The starting design is a 64-residue minibinder that lays its first and third helices against the addiction module toxin RelE from the Terrabacteria group.

Target: MPEFQLVPSKRFEDDFRELPKKIQSQVLKALDRIKTDPYHGQKLRGVKIGQYRYRVGDYRIRYDIERLAIYLHVVRHRSEVYRK

Starting design: QSEEEREEKNIEDFLLLMRIRRAFEEFGDKEAAKYYLNILRTKPFDSPMLRDLYERFKKYVESQ

Structure prediction before any mutation:
Amino acid sequence: MPEFQLVPSKRFEDDFRELPKKIQSQVLKALDRIKTDPYHGQKLRGVKIGQYRYRVGDYRIRYDIERLAIYLHVVRHRSEVYRK
Amino acid sequence: QSEEEREEKNIEDFLLLMRIRRAFEEFGDKEAAKYYLNILRTKPFDSPMLRDLYERFKKYVESQ
Repeated sequence: MPEFQLVPSKRFEDDFRELPKKIQSQVLKALDRIKTDPYHGQKLRGVKIGQYRYRVGDYRIRYDIERLAIYLHVVRHRSEVYRK
Repeated sequence: QSEEEREEKNIEDFLLLMRIRRAFEEFGDKEAAKYYLNILRTKPFDSPMLRDLYERFKKYVESQ
């Protein structure tokens, strides 16, 4: 089976660092799940970047899949959709 | 170790890996990146995701 590789962006790292510790833990568990099956995330229509969304409580991880790479773009509170 | 301690360790490991990557990519400090990656090599990763990130960063740094 092909093995996906997570590629966190600089922005994703900055977002992660600012998350509450409890949310940081939940995000790491979500990253395990995304790495295992990235297509389980919700695919968004009409979006060119961050086409996949994975819910972590009130936060959302946005990512794209290219070949075997999973590009993690941001992790933001659902109310912060403007701040790409 | 309790689950909470394991979770905190995973957070610390992830942040250290990201800091090492940033130091290498932004400052070109190859020797510092190698040094901290070697320290992490002696620690077990409880998360397969973290271990894969470590191995990929190690390969990337070593290929430069």

Binder helix 1 sets I11, F14, L15 and M18 along a surface that includes target F16 and L28, with salt bridges at either end. Helix 3 puts M49 among target L6, L28 and L31. All structures and outcomes here are predicted, and none is measured. Each mutant is built on the running best and compared with it.

The first mutant changes D to L at position 52. D52 forms a salt bridge with target K35 and sits near target E3. After this change, the binder is predicted to hold on far more loosely than the start. Leucine still touches target K35, but the bridge goes, along with two hydrogen bonds to target D32. Those losses probably outweigh any relief from charge repulsion.

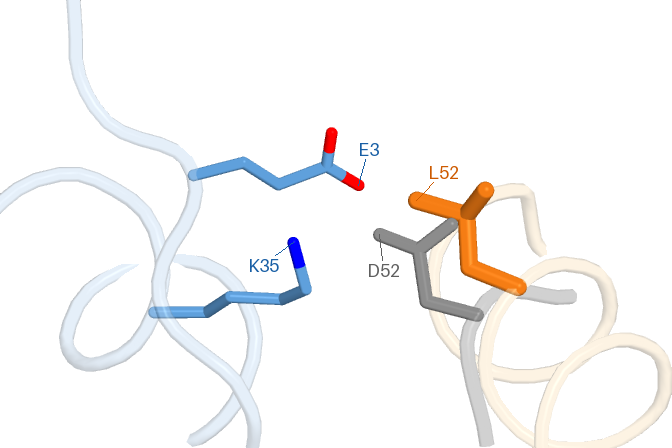
D to L at position 52 beside target E3 and K35, with the old side chain gray, the new one orange and the target blue. In every panel, a dashed line is a polar contact in that particular model; the discussion ignores those that don't recur across predictions.

Next is M to F at position 49, where methionine contacts target L6, L28, L31, D32 and K35. Predicted binding is enhanced, and this becomes the running best. The ring keeps all three leucines and adds target P8, while the backbone hydrogen bond to target D32 survives. Binder P48 now rests against target D32 and K35. A larger, stiffer side chain likely fills this hydrophobic patch better.

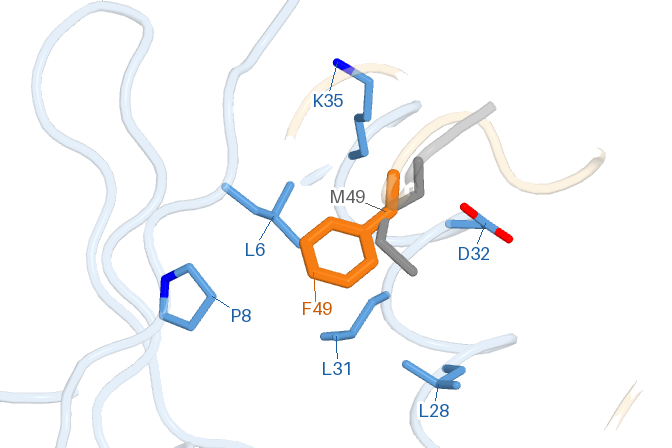
M to F at position 49, among target L6, P8, L28 and L31.

Now take E to L at positions 7 and 8, plus R to I at position 22. The old residues pair with target K29, K21 and E13/D14, respectively. With these changes, the binder is expected to bind far less tightly. It has no reliable docked position, plausibly because so much charge pairing goes at once.

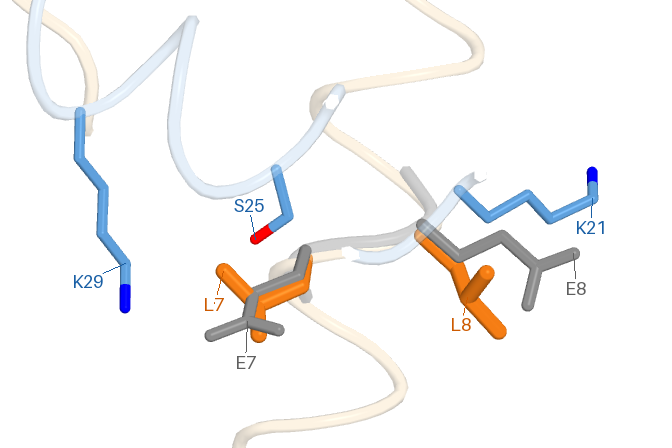
E to L at positions 7 and 8, near target K21, S25 and K29.

Another mutant combines F to L at position 14 with R to K at position 22. F14 lies against target P8, F16 and L28, while R22 bridges target E13 and D14. If both are applied, predicted binding goes down sharply. Leucine retains only target F16, and lysine finds no steady partner, so either could contribute.

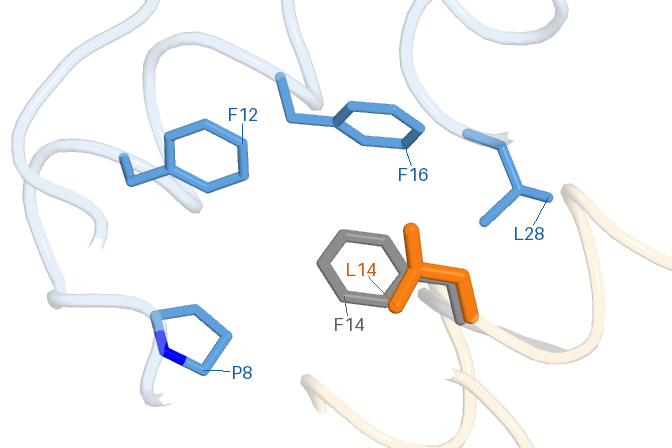
F to L at position 14, with target P8, F12, F16 and L28.

R to K at position 41 alters a helix 2 residue with no lasting target contact. Introduce it and you get essentially no shift in predicted binding. Lysine preserves the charge and also stays off the target. The change is not kept.

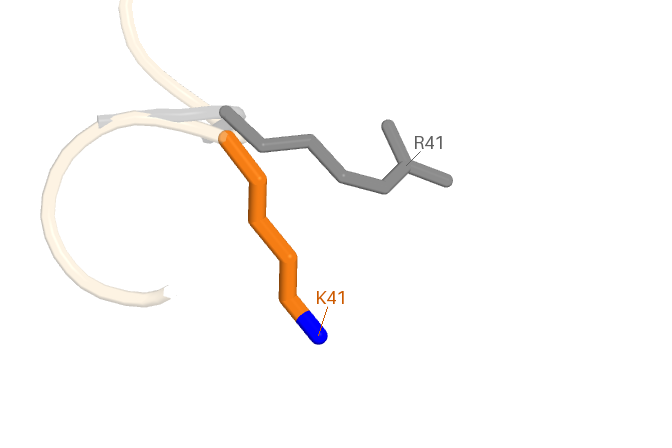
R to K at position 41, with no target residue close enough to draw.

Q to E at position 1 involves the binder's N-terminus, also off the interface. It leaves the modelled binder about as sticky as the running best, presumably because the new charge has no target partner. Q1 stays.

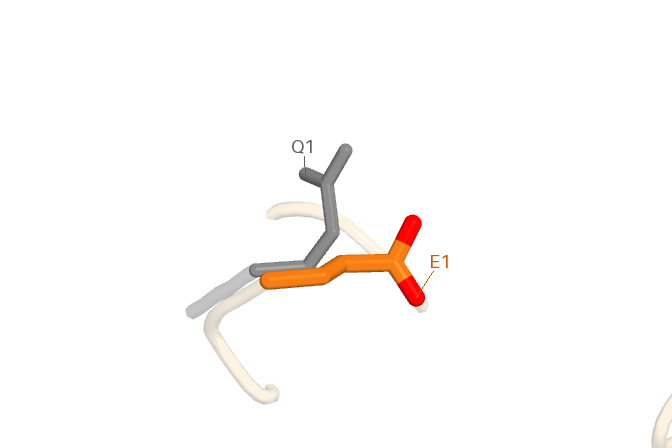
Q to E at position 1, with no target residue in range.

I to W at position 11 replaces a side chain nestled against target Q24 and S25. After this change, the predicted hold is much looser. No convincing pose emerges, which suggests that the indole is too bulky so close to the target helix.

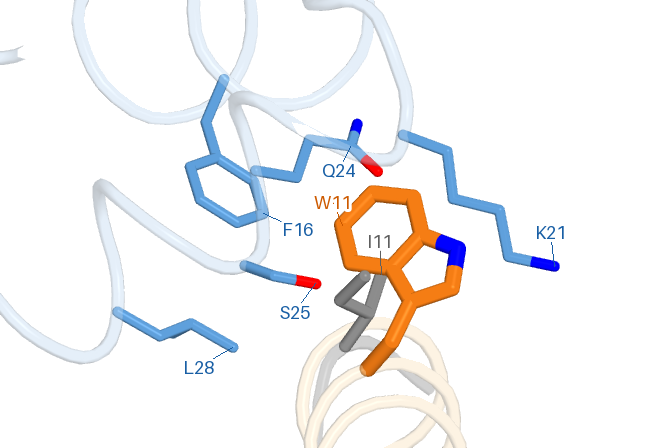
I to W at position 11, near target Q24, S25 and L28.

Then come N to M at position 10 and R to D at position 22. N10 grazes target L28, and R22 pairs with target E13 and D14. In their presence, computed binding appears about unchanged, and neither is kept. Methionine settles on target L28, while aspartate bridges to target K10 but sits near the like charge of target E13. Gains and losses may cancel.

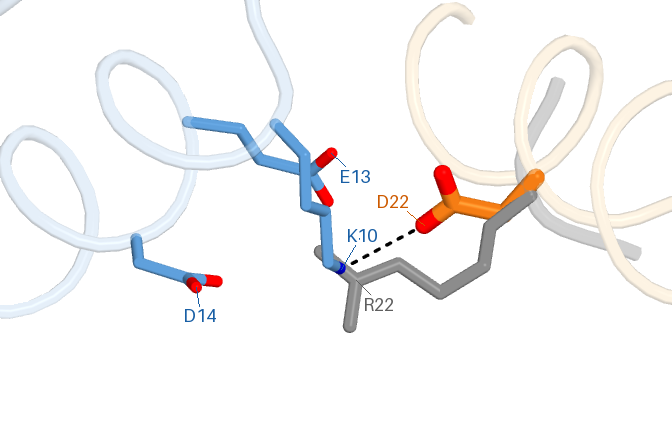
R to D at position 22, with target K10, E13 and D14.

N to F at position 10, again beside target L28, comes with R to S at position 21. R21 hydrogen-bonds to the backbone of target P8 and pairs with target E13. With both changes, the binder is predicted to bind far less tightly. It cannot be placed with confidence, and either ring crowding or the missing arginine could be responsible.

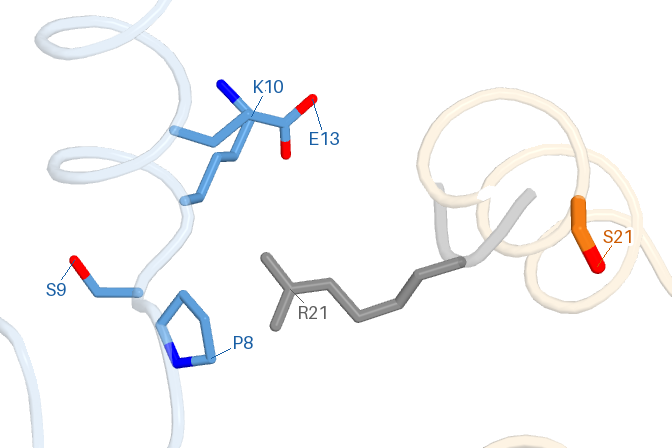
R to S at position 21, overlaid on the earlier pose near target P8 and E13.

R to I at position 22, by itself, replaces the partner of target E13 and D14. Apply it and modelled binding falls steeply. Isoleucine makes no steady contact, so this charged patch seems to need a charged partner.

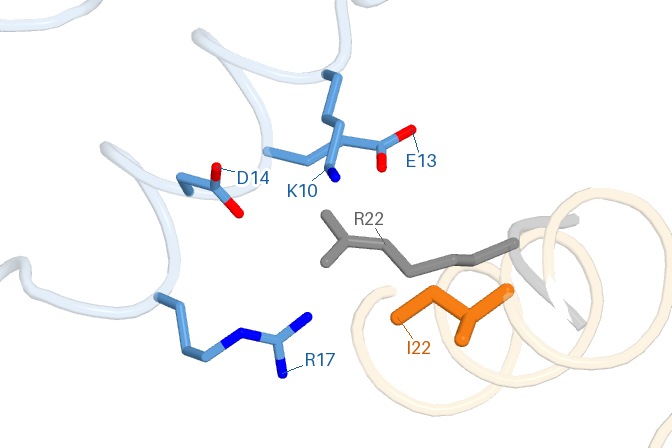
R to I at position 22, facing target K10, E13, D14 and R17.

Consider L to K at position 15 with M to I at position 18. L15 touches target F16, and M18 touches target P8 and E13. Introduce both and you get a predicted improvement, making this the running best. Lysine brushes target F16, R17 and Q24, isoleucine stays against target E13, and binder F14 gains target F12. The pair may let that ring seat better, though neither change can be credited alone.

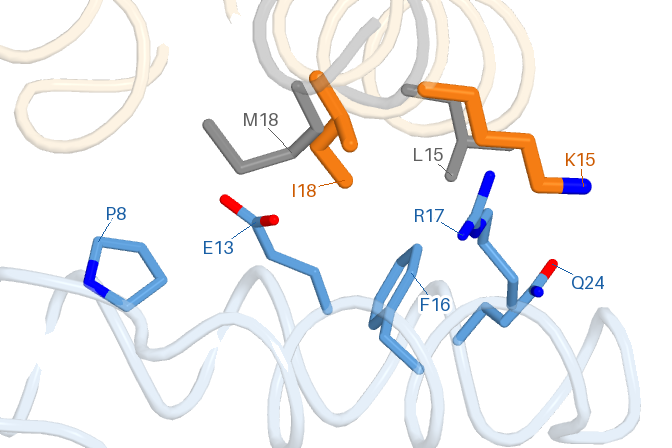
L to K at position 15 and M to I at position 18, near target E13, F16 and R17.

E to K at position 31 reverses a helix 2 charge that has no stable target contact. It renders the binder scarcely more or less sticky in the prediction. Lysine does not engage the target either, and it is dropped.

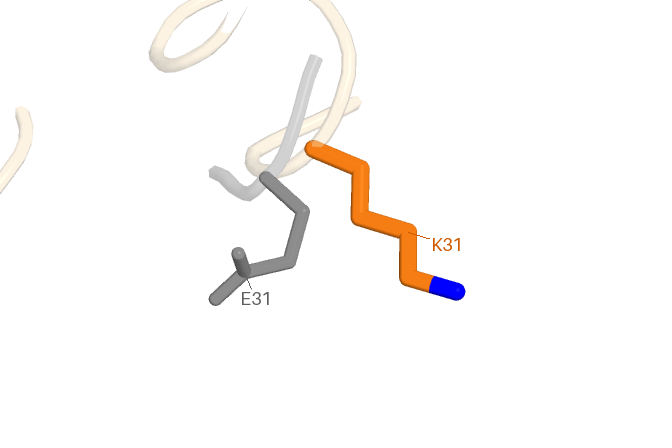
E to K at position 31, with no target residue near enough to show.

R to K at position 22 now comes alone. Here R22 bridges target E13 and D14, contacts target K10 and lies near target R17. After the change, the binder is expected to hold on about as tightly. Lysine keeps only the bridge to target D14, which apparently suffices in this background. R22 stays.

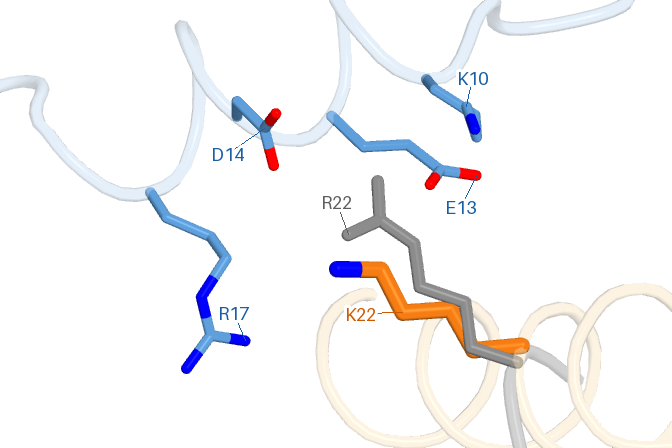
R to K at position 22, beside target K10, E13, D14 and R17.

That same change is then joined by K to L at position 15 and R to Q at position 56. K15 skims target F16, R17 and Q24, while R56 touches target Q5 and hydrogen-bonds to the backbone of target L6. With all three present, predicted binding is greatly diminished. Leucine contacts target F16 and R17, and lysine still pairs with target D14. Glutamine loses the backbone bond, a plausible cost, although position 15 may matter too.

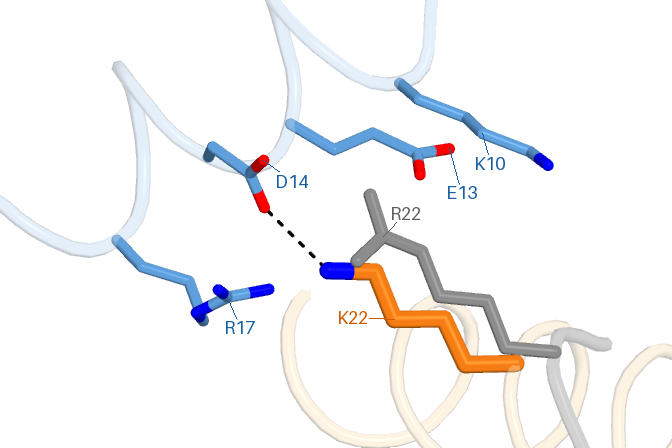
R to K at position 22 in the triple mutant, with target K10, E13, D14 and R17.

F to L at position 14 returns with R to M at position 19. F14 now touches target P8, F12, F16 and L28, whereas R19 has no steady partner. With this pair, the modelled binder binds much less tightly. Leucine loses target P8 and F12, and methionine only grazes target R17. The missing ring is the likelier cause, though it is not tested alone.

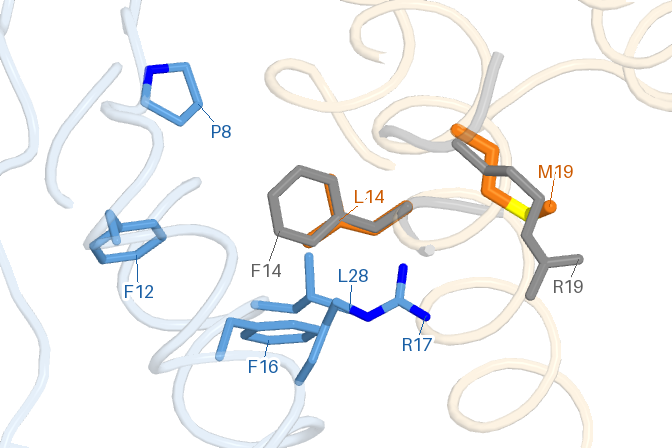
F to L at position 14 and R to M at position 19, near target P8, F12, F16 and R17.

I to H at position 11 and F to Q at position 14 replace the residues covering target Q24 and S25 and the patch around target F16. If they are applied, predicted binding drops a long way. No dependable pose remains, probably because polar groups substitute poorly for this nonpolar packing.

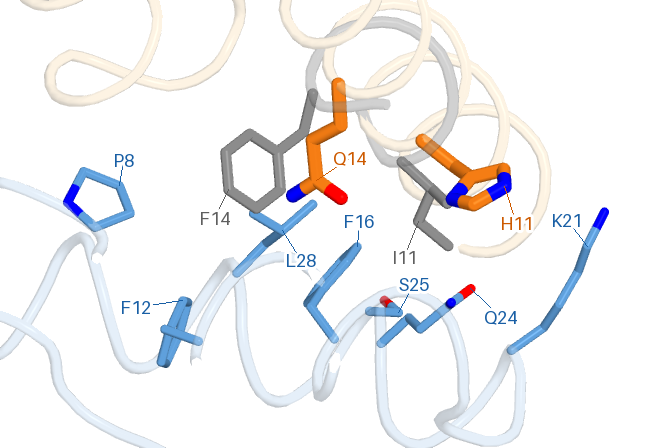
I to H at position 11 and F to Q at position 14, overlaid on the earlier pose near target F16, Q24, S25 and L28.

Now try K to R at position 9, D to Q at position 13 and F to Y at position 57. None of the old residues holds a target contact. What you get is an improvement in computed binding and a new running best. Of the three, only tyrosine reaches the target, lightly at P8, while binder E26 gains a salt bridge to target K10. These contacts do not clearly explain the gain.

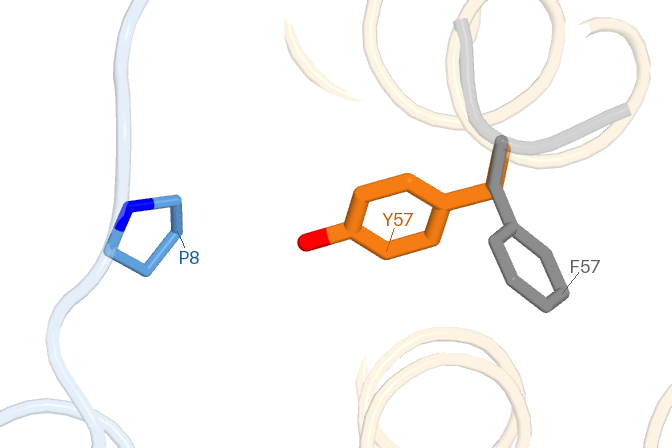
F to Y at position 57, beside target P8.

Another mutant has E to F at position 26, F to I at position 49 and D to E at position 52. The acids pair with target K10 and K35, respectively, and F49 covers target P8 and the leucine patch. Together the changes render the binder far less sticky in the prediction. E52 keeps its bridge, but F26 can only lean on target K10. I49 loses target P8 and L28, and both hydrogen bonds to target D32 vanish. Any of these losses could contribute.

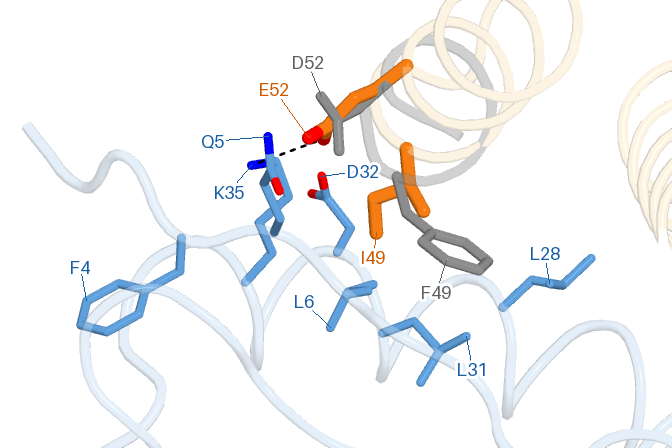
F to I at position 49 and D to E at position 52, near target L6, L28, D32 and K35.

The overall best design carries R9, Q13, K15, I18, F49 and Y57. It is predicted to bind far better than the start, with a confidently modelled interface.

Final design: QSEEEREERNIEQFKLLIRIRRAFEEFGDKEAAKYYLNILRTKPFDSPFLRDLYERYKKYVESQ

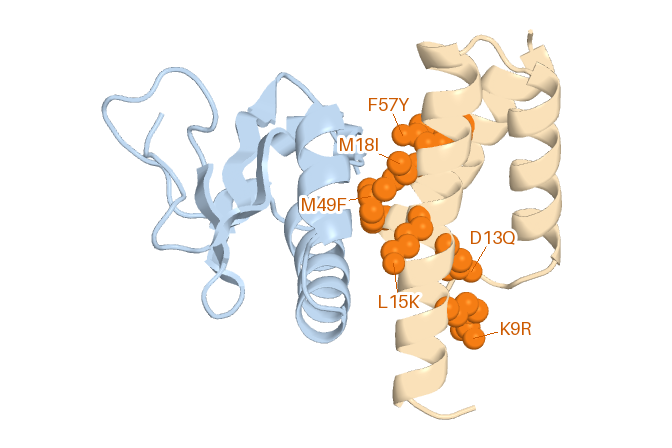
The final complex, with the target pale blue, the binder pale orange and the changed side chains as orange spheres.

Against this target, the predictions favor two aromatic anchors: binder F14 on target P8, F12, F16 and L28, and binder F49 on target L6, P8, L28 and L31. They also favor a compact hydrophobic residue at binder position 11, and K15 together with I18.

Around that core, they favor paired charges, most clearly an acid at position 52 for target K35 and a charged residue at position 22 for target K10, E13 or D14. Binder E7, R21, E26 and R56 look worth keeping, though that evidence comes from combined changes. Avoid trading salt bridges for hydrophobic side chains, crowding position 11, shrinking the aromatic anchors or disturbing the hydrogen bonds to target D32.